# Reading a nanobody interface with a twitching motility family protein

Target, a twitching motility family protein from Enterobacterales: MLATLHTRGAAQAVERLVDSFPAQEKDPVRNQLAGSLRAVLSQKLEVDKQEGRVALFELLINTPAVGNLIREGKTHQLPHVIQTGQQVGMLTFQQSYQQRVGEGRL

Starting nanobody (VHH): QVKLEESGGGLVQAGGSLRLSCAASGSVSSIGDIGWFRQAPGKEREFVADIFISSGRTYYADSVKGRFTIYRDNYKNTVYLQMNSLKPEDTAVYYCNAFLRRDFADYWGQGTQVTVSS

The site centers on a helical stretch of the target carrying Q12, E15, R16, D19 and S20, with R8 in a nearby loop and T75 and H76 in another helix. The nanobody meets it with all three CDRs and part of its framework. Numbering is sequential along each chain, rather than following an antibody scheme.

All structures and binding outcomes here are computed, not measured. Each candidate carries one nanobody mutation on top of the baseline, the best design so far.

## Candidate 1: D106F

In simulations of the complex, D106F binds far less favorably than the baseline. D106 in CDR3 forms salt bridges with target R8 and R16, which phenylalanine cannot do. The variant has no reliable pose, so the lost charge pairing is only a likely cause.

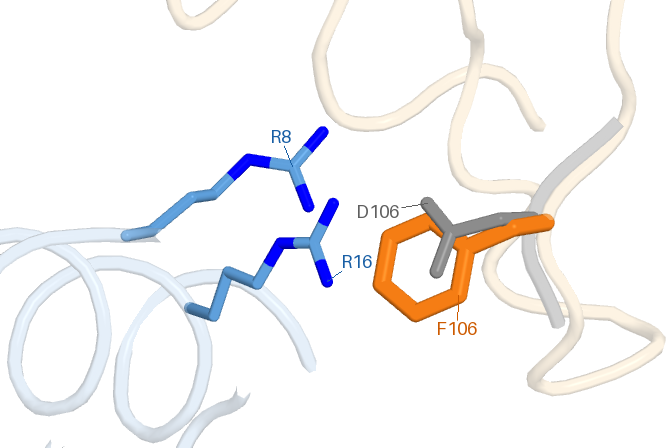
D106F laid onto the earlier pose by target R8 and R16, with the old side chain gray, the new one orange and target residues blue. Each close-up shows one of several predicted models, with close polar atoms joined by dashes; the text follows the consensus of the predictions, so the two can differ.

## Candidate 2: S55T

The S55T variant is predicted to bind about as well. Either side chain at this CDR2 position only grazes target E15, so the extra methyl has little to act on. Nanobody S54 picks up a hydrogen bond to target D19 without evident benefit, and S55 stays.

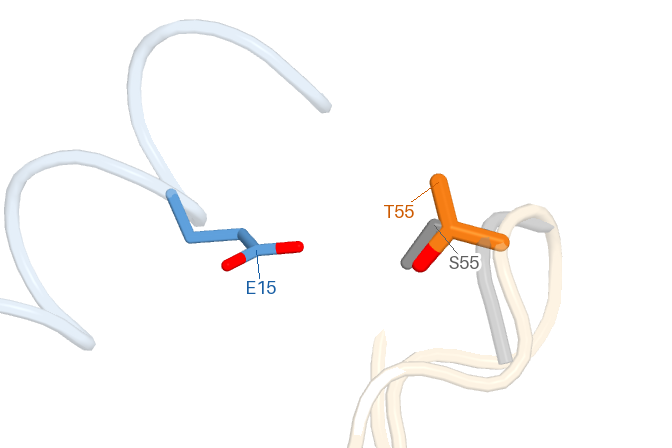
S55T beside target E15.

## Candidate 3: D106H

Modelled engagement of the target falls sharply with D106H, and the complex cannot be placed with confidence. Histidine is polar but offers no negative charge to target R8 and R16. Together with D106F, this suggests that the starting design depends on the carboxylate.

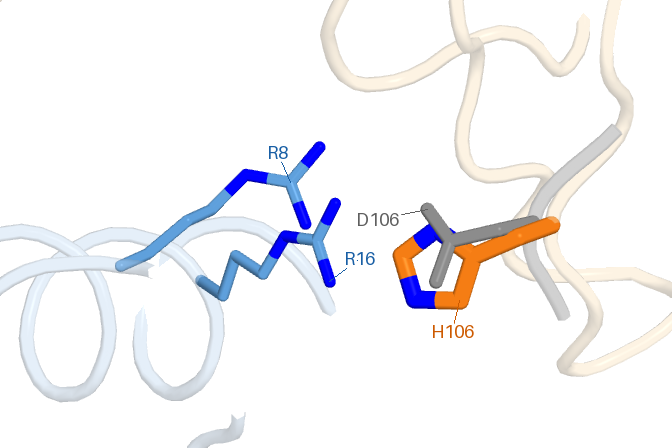
D106H laid onto the earlier pose, with target R8 and R16.

## Candidate 4: F99I

The predicted effect of F99I is an improvement. F99 in CDR3 rests against target R16, whereas isoleucine contacts both R8 and R16. Arginine has a nonpolar stem, and a compact branched side chain may fit these two stems better than a ring.

The neighbors shift too. Nanobody F47 and D50 give up contacts with target Q12 and settle against R8, D50 gains a salt bridge to R16, and D106 loses its bridge to R8. F99I joins the baseline.

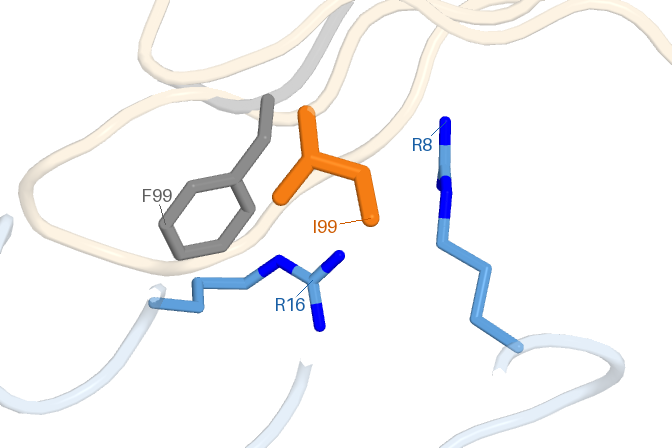
F99I with target R8 and R16.

## Candidate 5: I99L

The computed interaction loses strength with I99L. Leucine still touches target R8 and R16, but the nanobody loses its D50 bridge to target R16, along with packing of R101 on target D19 and F104 on target S20. Moving the branch point outward may change how CDR3 sits.

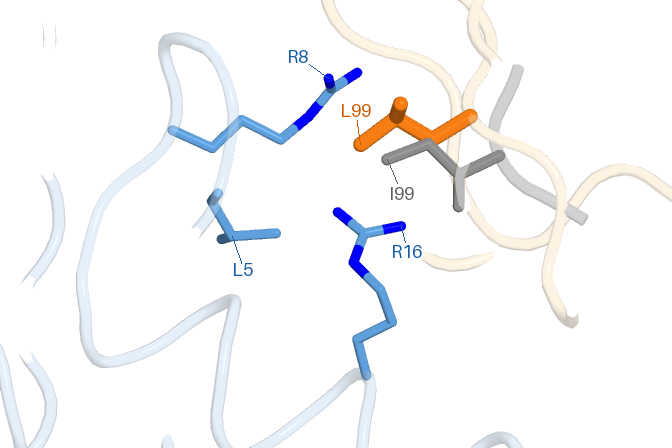
I99L with target L5, R8 and R16.

## Candidate 6: F52L

In simulations, F52L binds much less favorably than the baseline. F52 in CDR2 lies across target Q12, E15, R16 and D19, and leucine keeps only the last three. Contacts around it are both gained and lost, including loss of the D50 bridge to target R16. The broad ring probably covers this helix better.

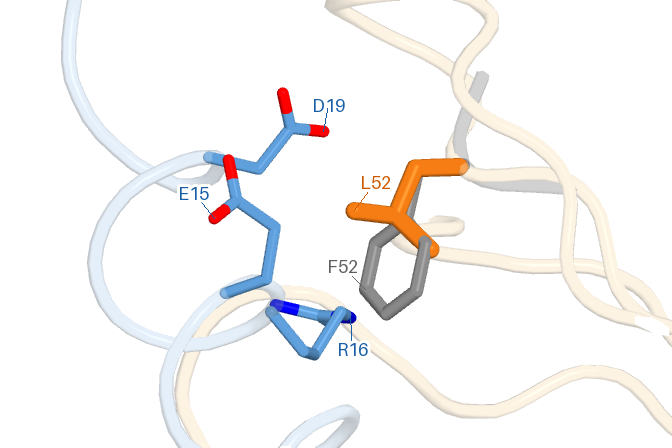
F52L with target E15, R16 and D19, the old binder laid onto the new pose.

## Candidate 7: G35Q

The G35Q variant is expected to bind about as well. G35 in CDR1 hardly reaches target R8, and glutamine only brushes Q12 and R16. Nanobody D33 and D50 lose their bridges to target R8, while F47 and D50 regain contact with Q12. These changes may offset each other, and G35 stays.

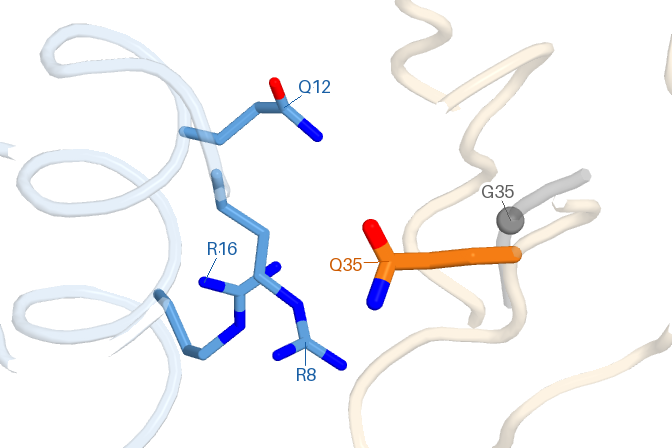
G35Q with target R8, Q12 and R16.

## Candidate 8: Y59R

Predicted engagement drops steeply with Y59R, leaving no trustworthy pose. Y59 in CDR2 packs against target Q12, E15, T75 and H76 and hydrogen bonds to E15 and T75. Arginine could in principle pair with E15, but it presumably cannot replace a rigid ring with a well-placed hydroxyl.

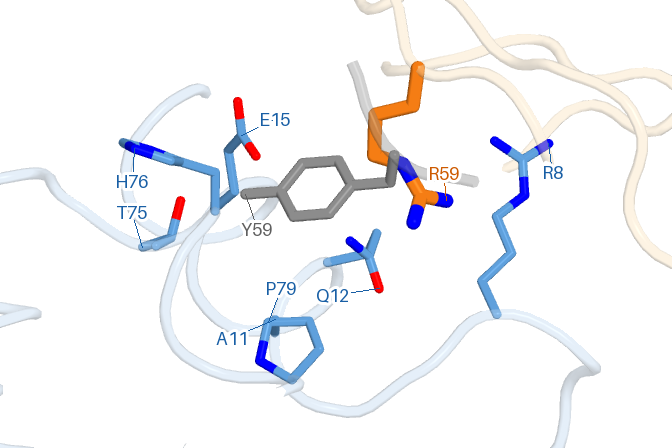
Y59R with target R8, A11, Q12, E15, T75, H76 and P79.

## Candidate 9: I99T

The computed effect of I99T is a reduction in binding. Threonine branches at the same carbon as isoleucine and still rests on target R16, but it trades packing on R8 for a hydrogen bond. The nanobody's D50 bridge to R16 also disappears. Branching alone seems insufficient without the nonpolar bulk.

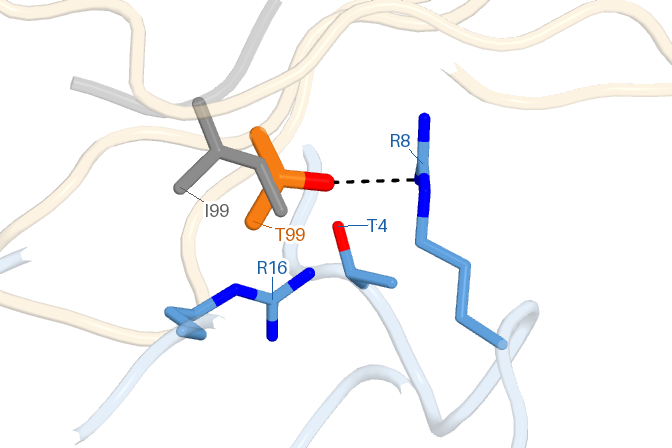
I99T with target T4, R8 and R16.

## Candidate 10: D33A

The modelled interaction loses much of its strength with D33A, and no dependable pose emerges. In the baseline, D33 in CDR1 bridges both target R8 and R16. Alanine has neither the charge nor the reach, which likely explains the loss.

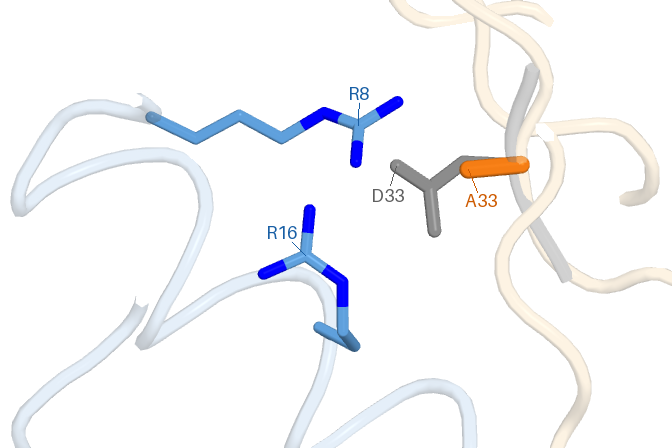
D33A laid onto the earlier pose, with target R8 and R16.

## Candidate 11: G32D

In simulations, G32D binds far less favorably. G32 in CDR1 makes only marginal contact with target D19. Aspartate gains packing and a salt bridge with target R16, but puts its negative charge close to D19, and nanobody F52 loses its packing there. Repulsion, or the loss of glycine's flexibility, may outweigh the new bridge.

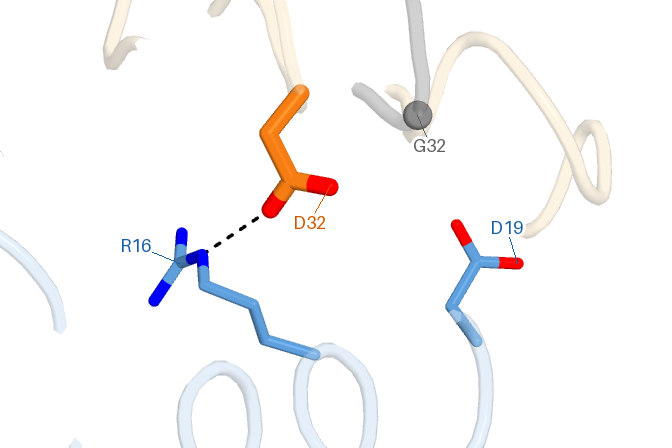
G32D with target R16 and D19.

## Candidate 12: R57W

The R57W variant is predicted to bind about as well. R57 in CDR2 packs on target E15 and H76, forms a salt bridge with E15, and hydrogen bonds to T75, H76 and the G73 backbone. Tryptophan keeps only the packing on H76, while nanobody S55 takes over from Y59 in hydrogen bonding to E15. The arginine's network looks replaceable, though R57 stays in the baseline.

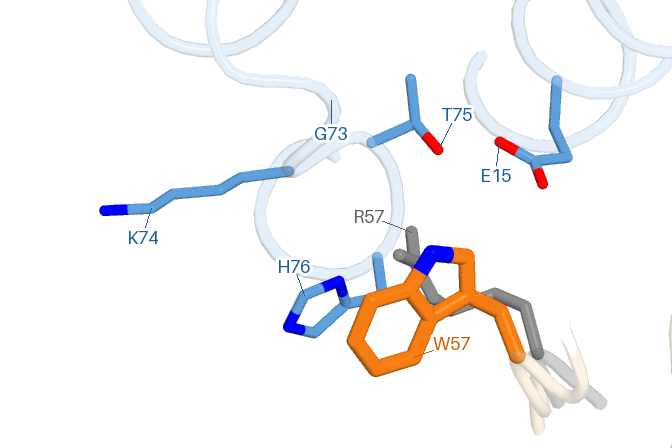
R57W with target E15, G73, K74, T75 and H76.

## Candidate 13: D33E

Computed engagement increases with D33E. Glutamate keeps the salt bridges to target R8 and R16 and adds packing against R16, plausibly through its extra methylene. Nanobody D50 loses its bridge to R16, so that contact is apparently not essential. D33E is carried forward alongside F99I.

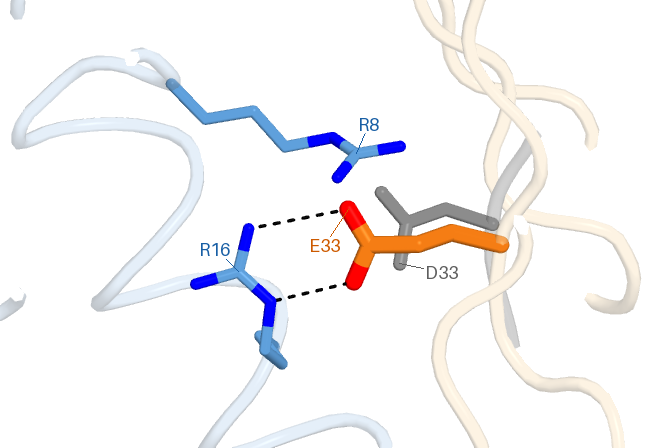
D33E with target R8 and R16.

## Candidate 14: I99S

The predicted effect of I99S is a large reduction. Serine replaces isoleucine's packing on target R8 and R16 with a hydrogen bond to R16. Nanobody E33 now packs on R8, but F52 loses touch with target Q12. As with threonine, a polar contact seems a poor substitute for filling this space.

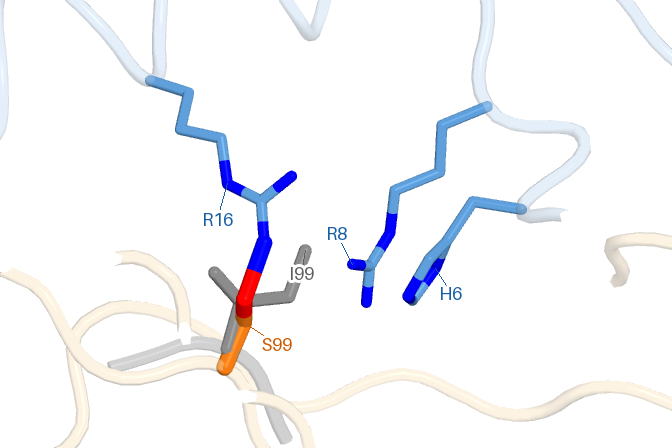
I99S with target H6, R8 and R16.

## Candidate 15: N97Q

The modelled interaction weakens with N97Q. N97, at the base of CDR3, hydrogen bonds to target R8 through both its backbone and its side chain. Glutamine keeps only the side-chain bond, suggesting that the shorter amide holds R8 where the backbone can also reach it.

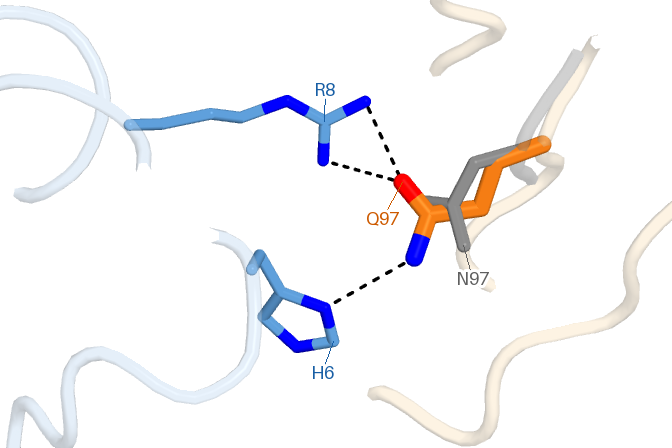
N97Q with target H6 and R8.

## Candidate 16: F52L with E33 in place

In simulations on this newer baseline, F52L binds far less favorably, this time without a credible pose. The mutation again removes the ring that spans target Q12, E15, R16 and D19, and E33 evidently does not compensate.

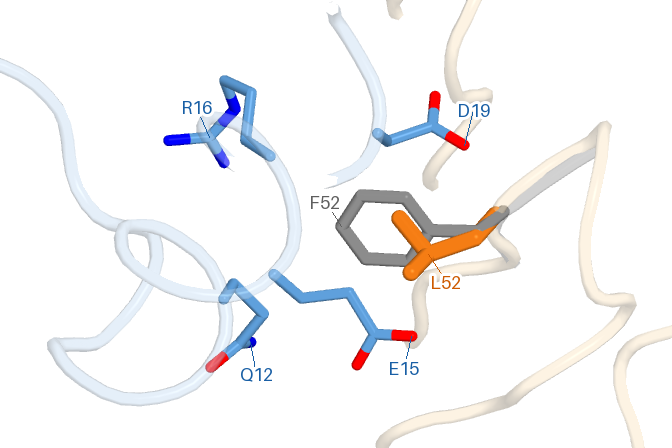
F52L laid onto the earlier pose, with target Q12, E15, R16 and D19.

## Candidate 17: R57H

The R57H variant is predicted to bind better. Histidine gives up the salt bridge to target E15 and the hydrogen bonds to G73 and T75, but both packs against and hydrogen bonds to E15 and H76. A small polar ring may suit this spot better than arginine or tryptophan.

Elsewhere, nanobody S55 gains a hydrogen bond to target E15, and framework F37 and R45 reach target H6. A few packing contacts go, including that of E33 on target R16. R57H joins the baseline.

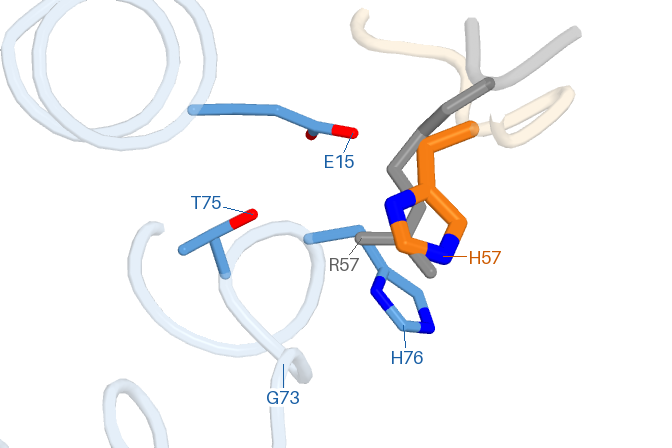
R57H with target E15, G73, T75 and H76.

## Candidate 18: F52T

Predicted engagement falls heavily with F52T, and the pose becomes unreliable. Threonine is smaller and more polar than leucine, and probably covers even less of the target surface from Q12 to D19.

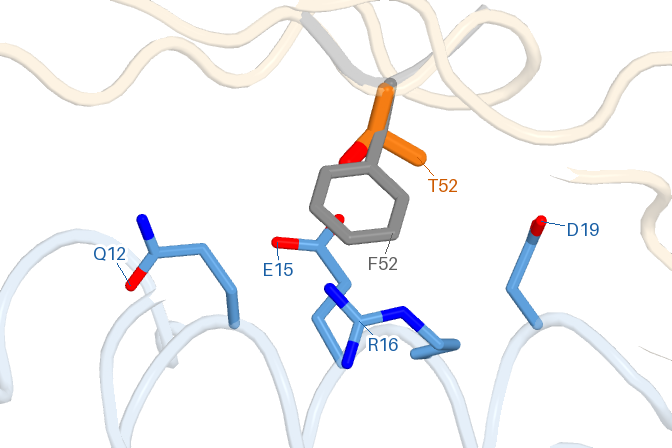
F52T laid onto the earlier pose, with target Q12, E15, R16 and D19.

## Candidate 19: E33D

The computed effect of E33D is neutral. Both acids bridge target R8 and R16. Nanobody D50 regains its bridge to R16, while R45 loses contact with target H6 and F52 with target D19. Glutamate's earlier advantage may depend on context, since its packing on R16 is already gone with H57 present. E33 stays.

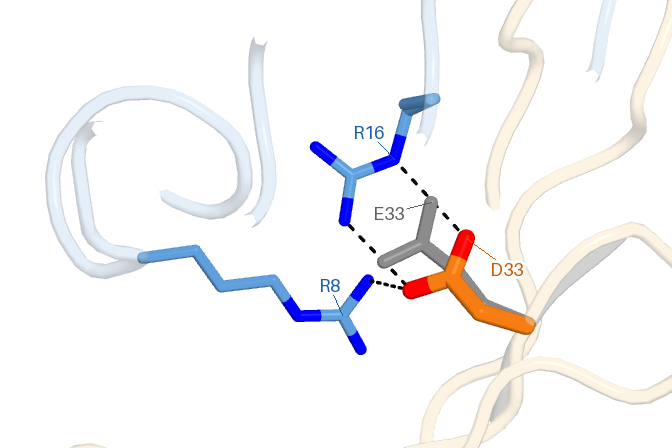
E33D with target R8 and R16.

## The resulting design

The best design combines D33E, R57H and F99I. It has a confidently modelled interface and is predicted to bind far better than the starting nanobody.

Final sequence: QVKLEESGGGLVQAGGSLRLSCAASGSVSSIGEIGWFRQAPGKEREFVADIFISSGHTYYADSVKGRFTIYRDNYKNTVYLQMNSLKPEDTAVYYCNAILRRDFADYWGQGTQVTVSS

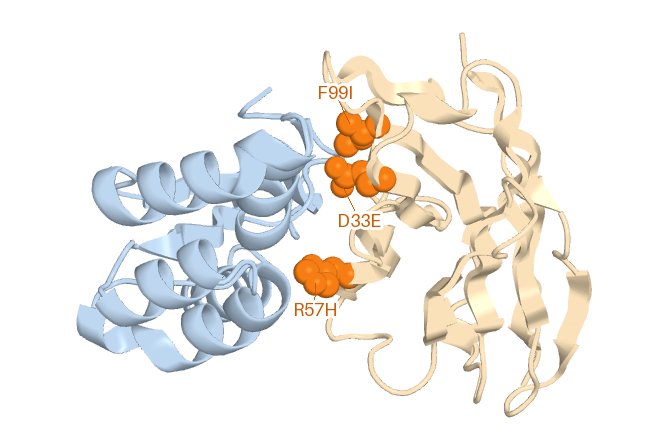
The whole final complex, with the target pale blue, the nanobody pale orange and the side chains that differ from the start as orange spheres.

## What this target wants from a binder

Around target R8 and R16, the predictions favor negative charge combined with close nonpolar packing. That means an acid at nanobody position 33, isoleucine at 99 and asparagine at 97, with D50 also bridging R8. Glutamate and aspartate perform alike at 33 in the final setting. D106 matters in the starting design, although it is not among the final contacts.

Along the target helix from Q12 to D19 and over to T75 and H76, they favor rings: F52 for broad coverage, Y59 for packing and hydrogen bonds, and H57 against target E15 and H76. Nanobody R101 pairs with target D19 and framework E44 with target R53, but neither is tested here. Positions 35 and 55 tolerate the mutations tried, with no predicted gain.

The predictions argue against removing the acid at 33 or 106, replacing the ring at 52 or 59, putting small polar residues at 99, or adding an acid at 32 beside target D19. Even leucine at 99 and glutamine at 97 cost predicted binding, so the fit around the two target arginines appears to need the right shape as well as the right chemistry.